Researcher: The target is the inhibitor I9 domain of bonobo proprotein convertase subtilisin/kexin type 9 (PCSK9): TYVVVLKEETHLSQSERTARRLQAQAAHRGYLTKILHVFHGLLPGFLVKMSGDLLELALKLPHVDYIEEDSSV

The starting binder is an antibody Fv: VH: EVQLVQSGAEVKKPGSSVKVSCKASGGTSNRYAYSWVRQAPGQGLEWMGVIYLIDGNTNYAQKFQGRVTITADESTSTAYMELSSLRSEDTAVYYCARGLVILPALESWGQGTLVTVSS VL: NFMLTQPHSVSESPGKTVTISCTRSSGDIIINLAQWYQQRPGSAPTTVIYEGNNRHSGVPDRFSGSIDSSSNSASLTISGLKTEDEADYYCQSEDDNGKIEVFGGGTKLTVL

Predicted structure:
Amino acid sequence: TYVVVLKEETHLSQSERTARRLQAQAAHRGYLTKILHVFHGLLPGFLVKMSGDLLELALKLPHVDYIEEDSSV
Amino acid sequence: EVQLVQSGAEVKKPGSSVKVSCKASGGTSNRYAYSWVRQAPGQGLEWMGVIYLIDGNTNYAQKFQGRVTITADESTSTAYMELSSLRSEDTAVYYCARGLVILPALESWGQGTLVTVSS
Amino acid sequence: NFMLTQPHSVSESPGKTVTISCTRSSGDIIINLAQWYQQRPGSAPTTVIYEGNNRHSGVPDRFSGSIDSSSNSASLTISGLKTEDEADYYCQSEDDNGKIEVFGGGTKLTVL
């Protein structure tokens, strides 16, 4: 499970659309993904359950600042 | 299935403004985005802009930046597009379209509103 | 920012298969994907394909979409052509920031 953190100025609508874009691109590559939560407020981003194989793809998404692994899940 | 009902045809003079409405007959919610797309006679589709209801964010095509304003009123389930400083080349059918914020697809389309700009 | 180039027209006989291309000038089609819309004469557009290969609700499975990263293009394929498929078809994609949408110039499909 990964936390995808987006740049500070990212609107909630952009966060939601970026999360969906990851899912669509992953599906085209034969990967399953699940968006667990989309954050709003001070730290824009989303929580996603996905293979680590998708990390390079996720880093190319619009507005991405950094990605952290959430091993608690 | 939602029906998007747009306001009627308008005839405008150059330099004036037009405001077209788009009512979602089945209601609306913050999960939707409303887009405006126009089509000049005999021409293709041209995207103008979008409003996302979840946060009120708008994006406009560069060509219309400064002349177009897209708004929405959730309580009346109505989106609006206002285009100012009209010119003859703004003569077109103006469509509203709706989709989910999360999807790039324009899933429901209004019937279109003809705006004619003539002197 | 970028352009989506479609053939101006295509034609094919009933029962046959046609493919309409949509080539993106800059940015990656595999990243931004594409939507397809059908517009019959005198009517508003309707949605056919979204996110490259997903059929919109109610669209027959003889309509399919695909993405080709090597040519940076999307394609709409219609098999088992029917006269009712005669329409203008538009591809659409968004910019790399997910803010701006762009339509292709449209393709007139004639079913002869």

How does it sit?

Modeller: All structures and binding effects here are computed, not measured. Numbering is sequential along each chain; H: and L: mark the binder's heavy and light chains, and target residues have no prefix.

The Fv lies along an arginine-rich helix. CDR-H2 covers His11 to Ser13 and reaches Arg17, while CDR-H3 meets Ser13, Glu16, Arg17 and Arg20. The light chain extends to Ala24, Gln25 and His28 and supplies salt bridges: L:Glu51 to Arg20, L:Glu94 to Arg17 and Arg21, and L:Glu101 to Arg17. This design is our initial reference, the running best against which each round is compared.

Researcher: Is it improved by L:Ile31Asp with L:Asn97Asp?

Modeller: It appears so: predicted binding strengthens, and both substitutions enter the reference. L:Asp31 trades packing against Gln25 for a salt bridge to Arg29 and adds a backbone hydrogen bond to Arg21. L:Asp97 keeps the backbone bond to His63. Acid plausibly suits this basic surface, though neither substitution is isolated.

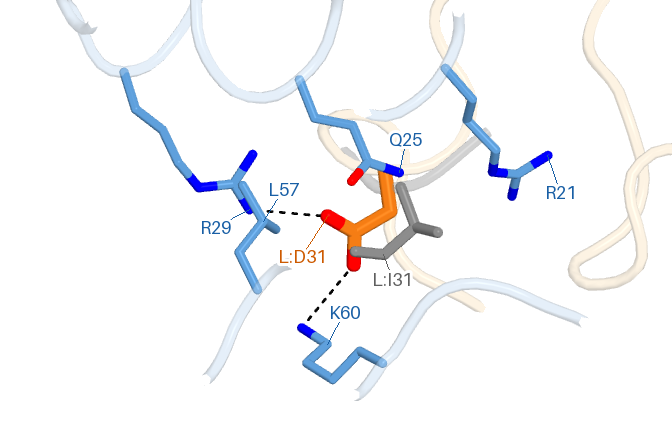
L:Ile31Asp, old side chain gray and new orange, with target Arg21, Gln25, Arg29, Leu57 and Lys60 in blue. Only one of the repeated predictions is pictured each time, with dashes for its possible hydrogen bonds; the discussion ignores those that don't recur across predictions.

Researcher: If the reference acquires H:Pro104Gly, which way does binding move?

Modeller: Sharply downward, the prediction says. Either residue only grazes Arg17, but H:Tyr52 loses its hold on Ser13 and Arg17. Proline's rigidity may support the surrounding interface in a way flexible glycine cannot.

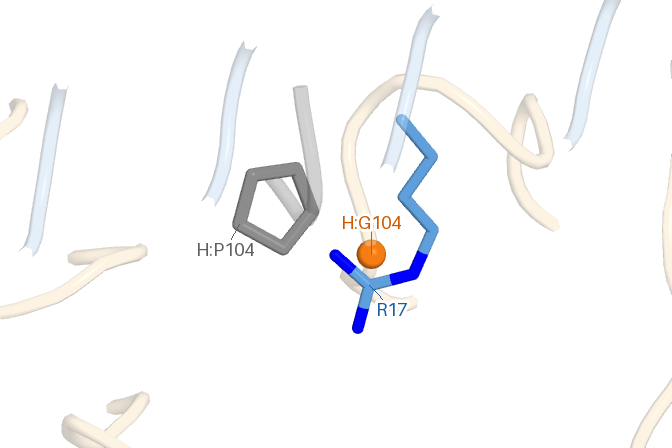
H:Pro104Gly beside Arg17.

Researcher: Is the H:Asp55His variant a weaker or stronger partner?

Modeller: Far weaker, as modelled. The aspartate hydrogen-bonds to Ser13 and the backbone of Leu12 and Ser13; histidine instead meets Gly30 in a different pose. A small carboxylate probably suits the start of a helix, where backbone amides lie exposed.

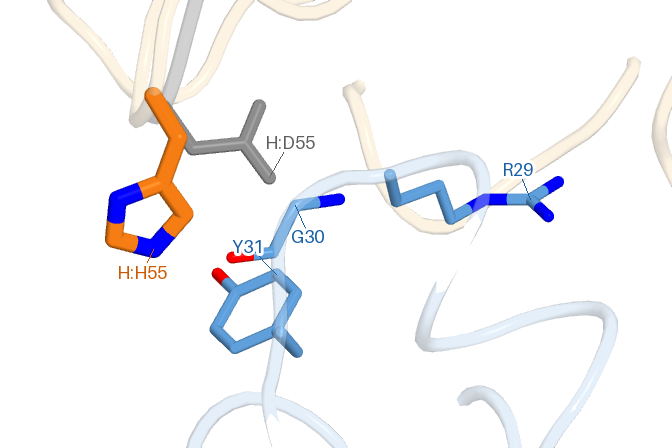
H:Asp55His near Arg29, Gly30 and Tyr31, with the old binder laid onto the new pose.

Researcher: Pick the word for H:Asp55Val with L:Asp96Phe: stronger or weaker?

Modeller: Weaker, by a large predicted margin. The pose changes again, with valine against Gly30 and the bonds to Leu12 and Ser13 gone. L:Phe96 rests on Arg17 and Arg21, where aspartate had little contact. Losing H:Asp55 could suffice, though phenylalanine's share is unknown.

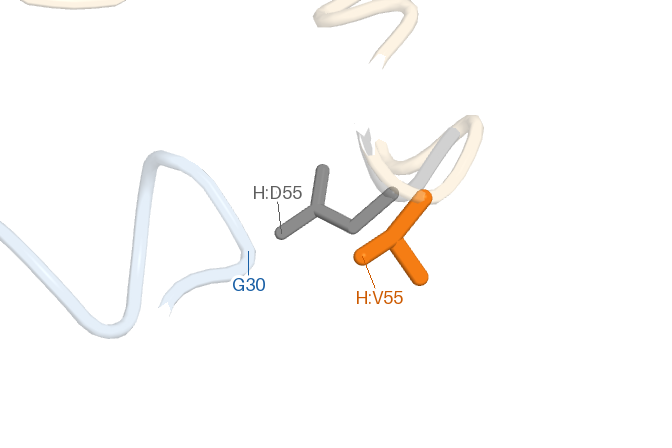
H:Asp55Val near Gly30, with the old binder superposed on the new pose.

Researcher: Does L:Glu51Val damage the interface?

Modeller: Yes, binding is expected to suffer. Valine preserves the Ala24 contact and the backbone bond to His28 but cannot form the Arg20 salt bridge, the likely cost. H:Asp55 also loses its bond to Leu12.

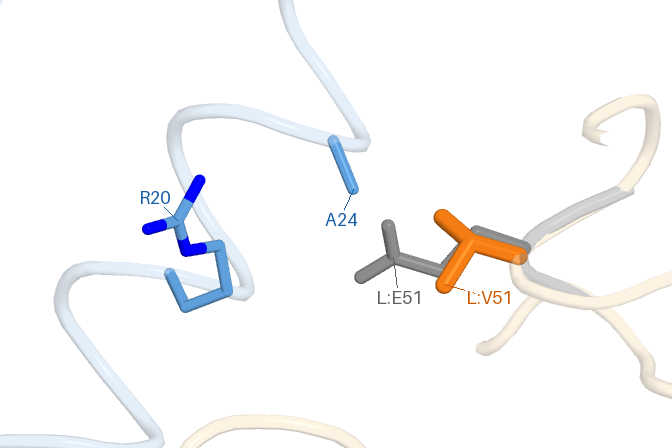
L:Glu51Val with Arg20 and Ala24.

Researcher: Do L:Ile30Asp and L:Asn32Phe leave affinity intact?

Modeller: Yes, predicted affinity is about equal, so the reference stays. L:Asp30 bonds to His28 and Arg29, where isoleucine hardly engaged the target, while L:Phe32 replaces a hydrogen bond to Arg21 with packing. L:Glu51 and L:Asn53 release His28, so gains and losses may cancel.

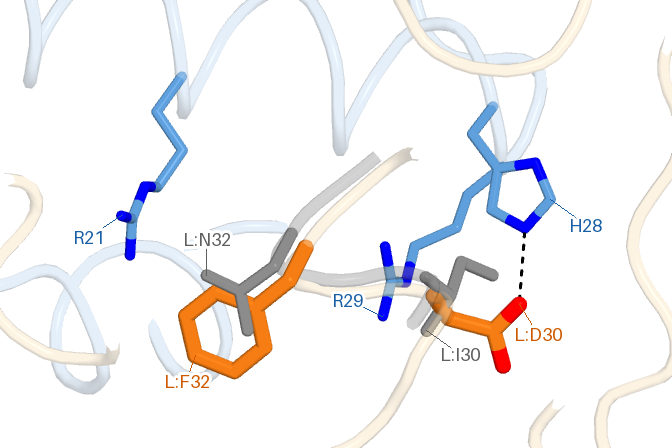
L:Ile30Asp and L:Asn32Phe with Arg21, His28 and Arg29.

Researcher: Is the binder improved by H:Ile102Ser?

Modeller: Slightly, by prediction, and serine joins the reference. Isoleucine lies against Glu16 and Arg20; serine touches only Glu16. No new contact explains the gain, though a small polar residue may sit more comfortably between charged neighbours.

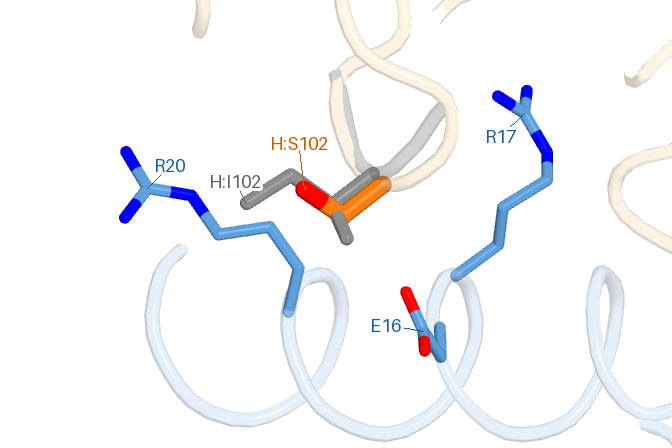
H:Ile102Ser with Glu16, Arg17 and Arg20.

Researcher: Suppose the reference takes H:Asn30Ser. Where does binding go?

Modeller: Probably nowhere; the prediction stays flat. Neither residue at this CDR-H1 position makes lasting contact with the target, and the substitution is not kept.

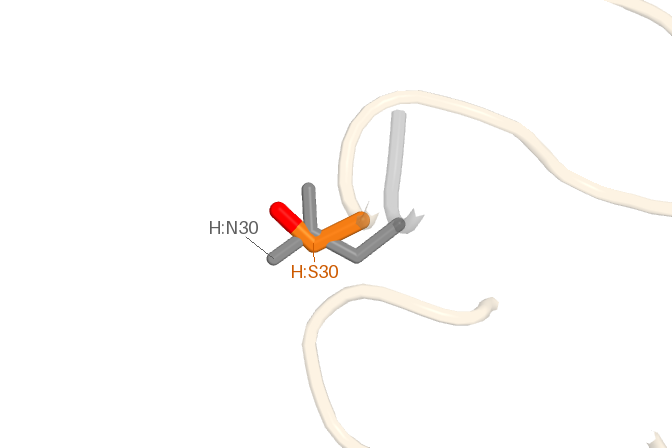
H:Asn30Ser, with no target residue close enough to draw.

Researcher: Does L:Glu51Trp with L:Asp96Ser make a weaker or stronger partner?

Modeller: A much weaker one, as computed. Tryptophan leans on Arg20 and Ala24, but the salt bridge disappears and H:Leu103 leaves Arg20. L:Ser96 retains the backbone bond to Arg21. Given the valine result, the missing L:Glu51 charge is the main suspect, although both substitutions remove an acid.

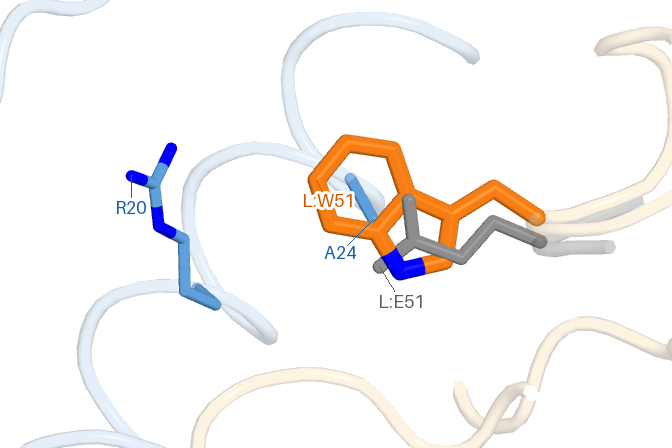
L:Glu51Trp with Arg20 and Ala24.

Researcher: Which word fits L:Glu101Tyr, stronger or weaker?

Modeller: Neither; modelled binding is about equal. The Arg17 salt bridge goes, tyrosine scarcely reaches that residue, and H:Tyr52 and H:Val101 lose hydrogen bonds to it. The tolerance is surprising, but L:Glu94 still pairs with Arg17 and may be enough.

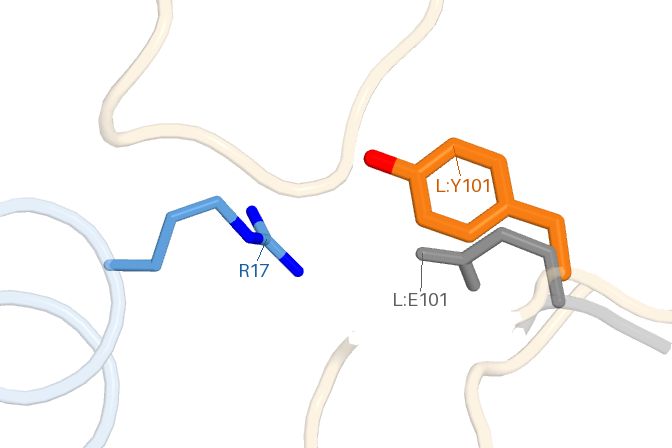
L:Glu101Tyr beside Arg17.

Researcher: Can you tell whether L:Asp95Ser harms the interface?

Modeller: Binding is predicted to hold. Both residues merely brush Arg21, so this CDR-L3 acid has no salt bridge to lose.

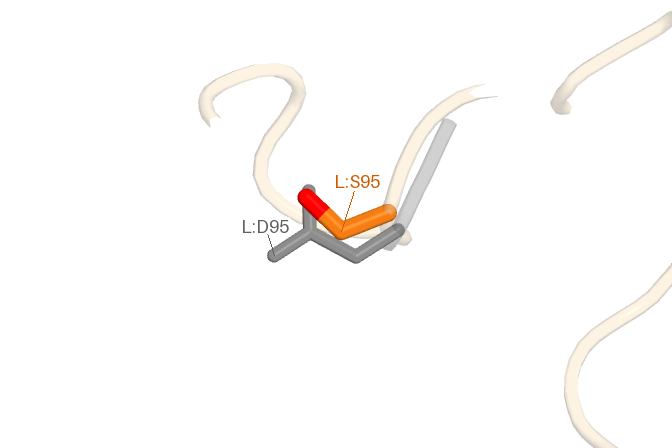
L:Asp95Ser, with no target residue within drawing range.

Researcher: Does affinity survive L:Glu101Gln?

Modeller: Yes, computed affinity is intact. Neutral glutamine gives up the Arg17 salt bridge and makes only glancing contact. Together with the tyrosine result, this suggests the bridge is dispensable.

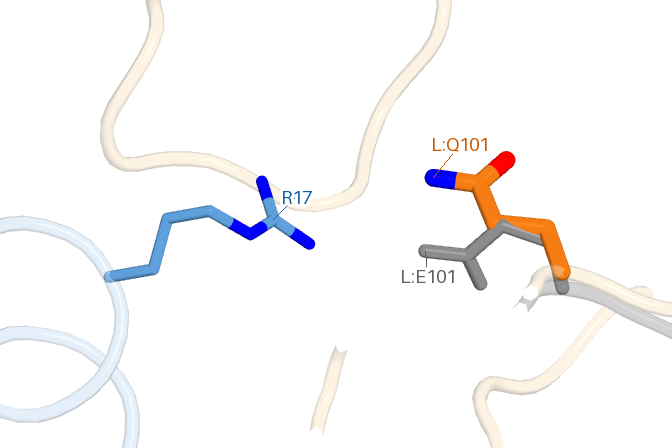
L:Glu101Gln beside Arg17.

Researcher: Do H:Leu103Asp and L:Asp31Asn improve the binder?

Modeller: It appears not; predicted binding hardly changes, and the reference stands. H:Asp103 turns packing against Arg20 into a salt bridge. L:Asn31 hydrogen-bonds to Arg29 but forfeits the bridges that aspartate now makes to Arg29 and Lys60. One change may offset the other.

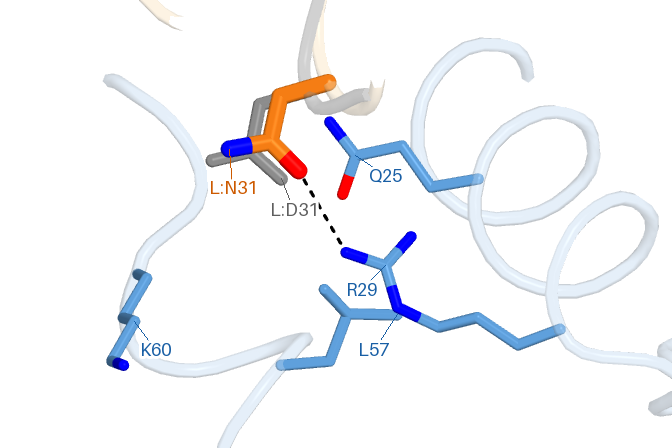
L:Asp31Asn with target Gln25, Arg29, Leu57 and Lys60.

Researcher: Which direction would binding take with L:Leu33Trp?

Modeller: Downward, in the prediction. Leucine fits against Ala24 and His28, whereas tryptophan lies over Arg20, Arg21 and Ala24. L:Glu51 loses its contacts with Ala24 and His28, and L:Asn53 leaves His28, suggesting that the large ring crowds CDR-L2.

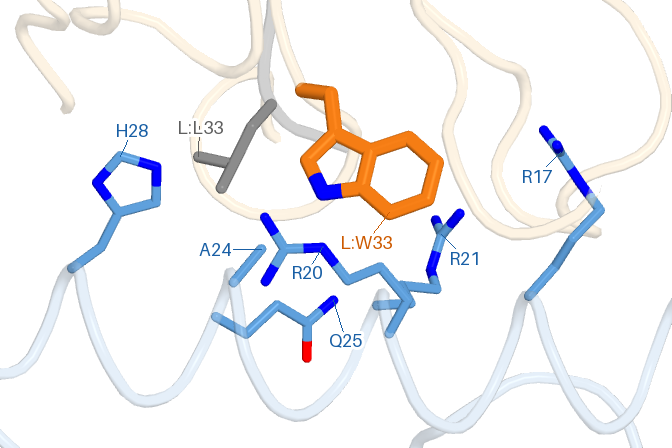
L:Leu33Trp with Arg17, Arg20, Arg21, Ala24, Gln25 and His28.

Researcher: Is the H:Asn57Leu variant weaker or stronger?

Modeller: Slightly stronger, as modelled, and it becomes the reference. Leucine keeps the His11 contact and also reaches Gln14, so extra nonpolar surface probably helps at this edge. Elsewhere, L:Ile67 meets His28 and L:Asp97 loses its backbone bond to His63.

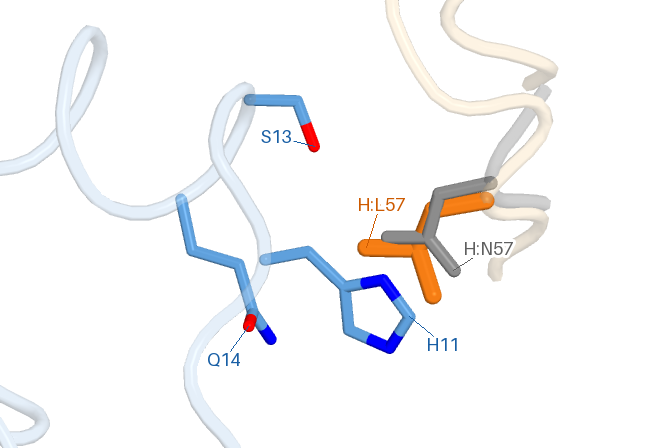
H:Asn57Leu with His11, Ser13 and Gln14.

Researcher: Choose a word for L:Tyr50Glu: stronger or weaker?

Modeller: Probably weaker, though this prediction is uncertain. The framework tyrosine skims Arg20, while glutamate finds no stable partner, and L:Ile67 slips off His28. Placing an acid near an arginine does not guarantee a salt bridge.

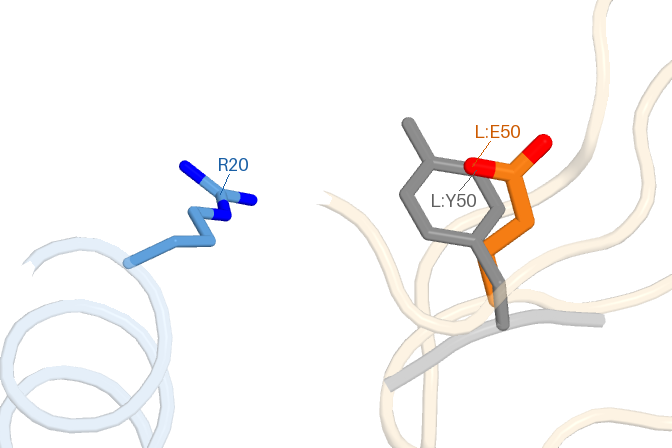
L:Tyr50Glu near Arg20.

Researcher: Do H:Tyr52Thr and L:Leu33Tyr damage the interface?

Modeller: Yes, predicted binding suffers badly. Threonine hydrogen-bonds to Ser13 but loses tyrosine's packing and hydrogen bond with Arg17. L:Tyr33 adds bonds to the backbone of Ala24 and Gln25, yet L:Glu51 leaves Ala24, as it does with tryptophan there. Either substitution could be responsible.

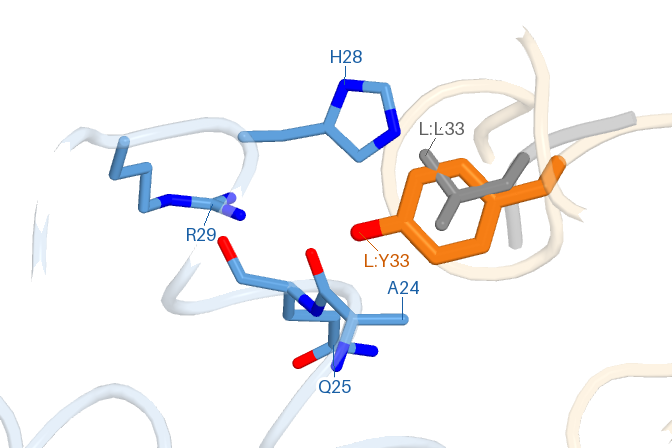
L:Leu33Tyr with Ala24, Gln25, His28 and Arg29.

Researcher: Is affinity intact after L:Asp31Ile with L:Asn53Asp?

Modeller: No, expected affinity drops. Isoleucine returns to resting on Gln25, without the bridges to Arg29 and Lys60, while L:Asp53 touches His28 as asparagine does. This again points to the value of L:Asp31, without isolating it.

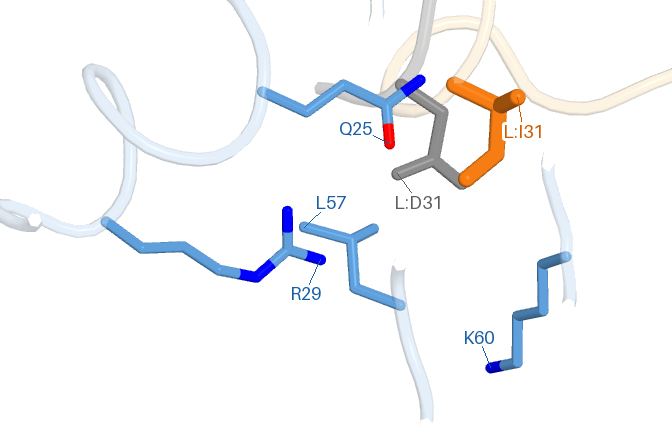
L:Asp31Ile with target Gln25, Arg29, Leu57 and Lys60.

Researcher: Is the binder improved by H:Tyr52Glu with H:Leu57Gln?

Modeller: It appears not; computed binding worsens greatly. Glutamate bonds to Gln14, abandoning tyrosine's contacts with Ser13 and Arg17, and glutamine loses leucine's packing on His11 and Gln14. H:Ile54 and H:Asp55 also lose contacts at the helix start. Both rounds that replace H:Tyr52 fare badly, suggesting its ring matters, though each includes another substitution.

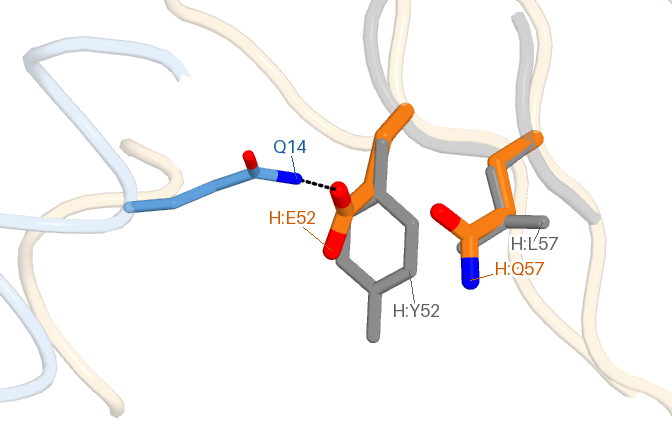
H:Tyr52Glu and H:Leu57Gln near Gln14, with the old binder overlaid on the new pose.

Researcher: Which design is best overall?

Modeller: The one carrying L:Ile31Asp, L:Asn97Asp, H:Ile102Ser and H:Asn57Leu, predicted to bind far better than the start, with a confidently modelled interface: VH: EVQLVQSGAEVKKPGSSVKVSCKASGGTSNRYAYSWVRQAPGQGLEWMGVIYLIDGLTNYAQKFQGRVTITADESTSTAYMELSSLRSEDTAVYYCARGLVSLPALESWGQGTLVTVSS VL: NFMLTQPHSVSESPGKTVTISCTRSSGDIIDNLAQWYQQRPGSAPTTVIYEGNNRHSGVPDRFSGSIDSSSNSASLTISGLKTEDEADYYCQSEDDDGKIEVFGGGTKLTVL

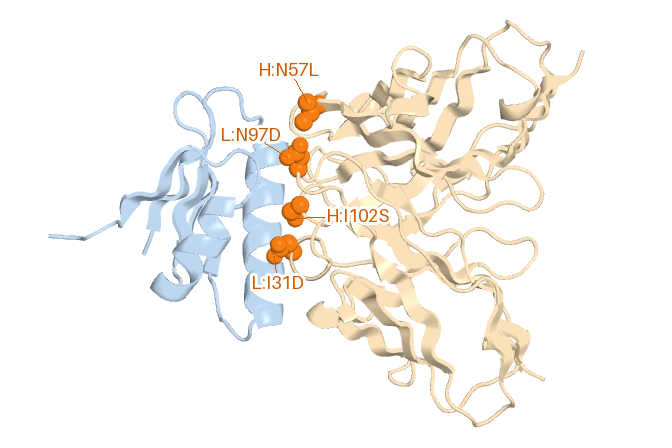
The final complex, target pale blue and binder pale orange, with side chains that differ from the start as orange spheres.

Researcher: What does this target want from a binder?

Modeller: The predictions favor a precise grip on the helix start and well-placed acids along its basic face. The grip relies on the hydrogen-bonding carboxylate of H:Asp55 and probably the ring of H:Tyr52, with rigid H:Pro104 as indirect support. Among the other acids, L:Glu51 opposite Arg20 has the clearest case, followed by L:Asp31 opposite Arg29 and Lys60. L:Glu94 bridges Arg17 and Arg21 but is untested, while L:Asp95 or L:Glu101 can each lose its charge.

They also favor a medium-sized aliphatic residue like L:Leu33 against Ala24 and His28, with slight gains from nonpolar H:Leu57 and small, polar H:Ser102. They argue against glycine in place of H:Pro104, large aromatics in place of L:Leu33, and removing the charge of H:Asp55 or L:Glu51, even when the replacement makes contacts of its own.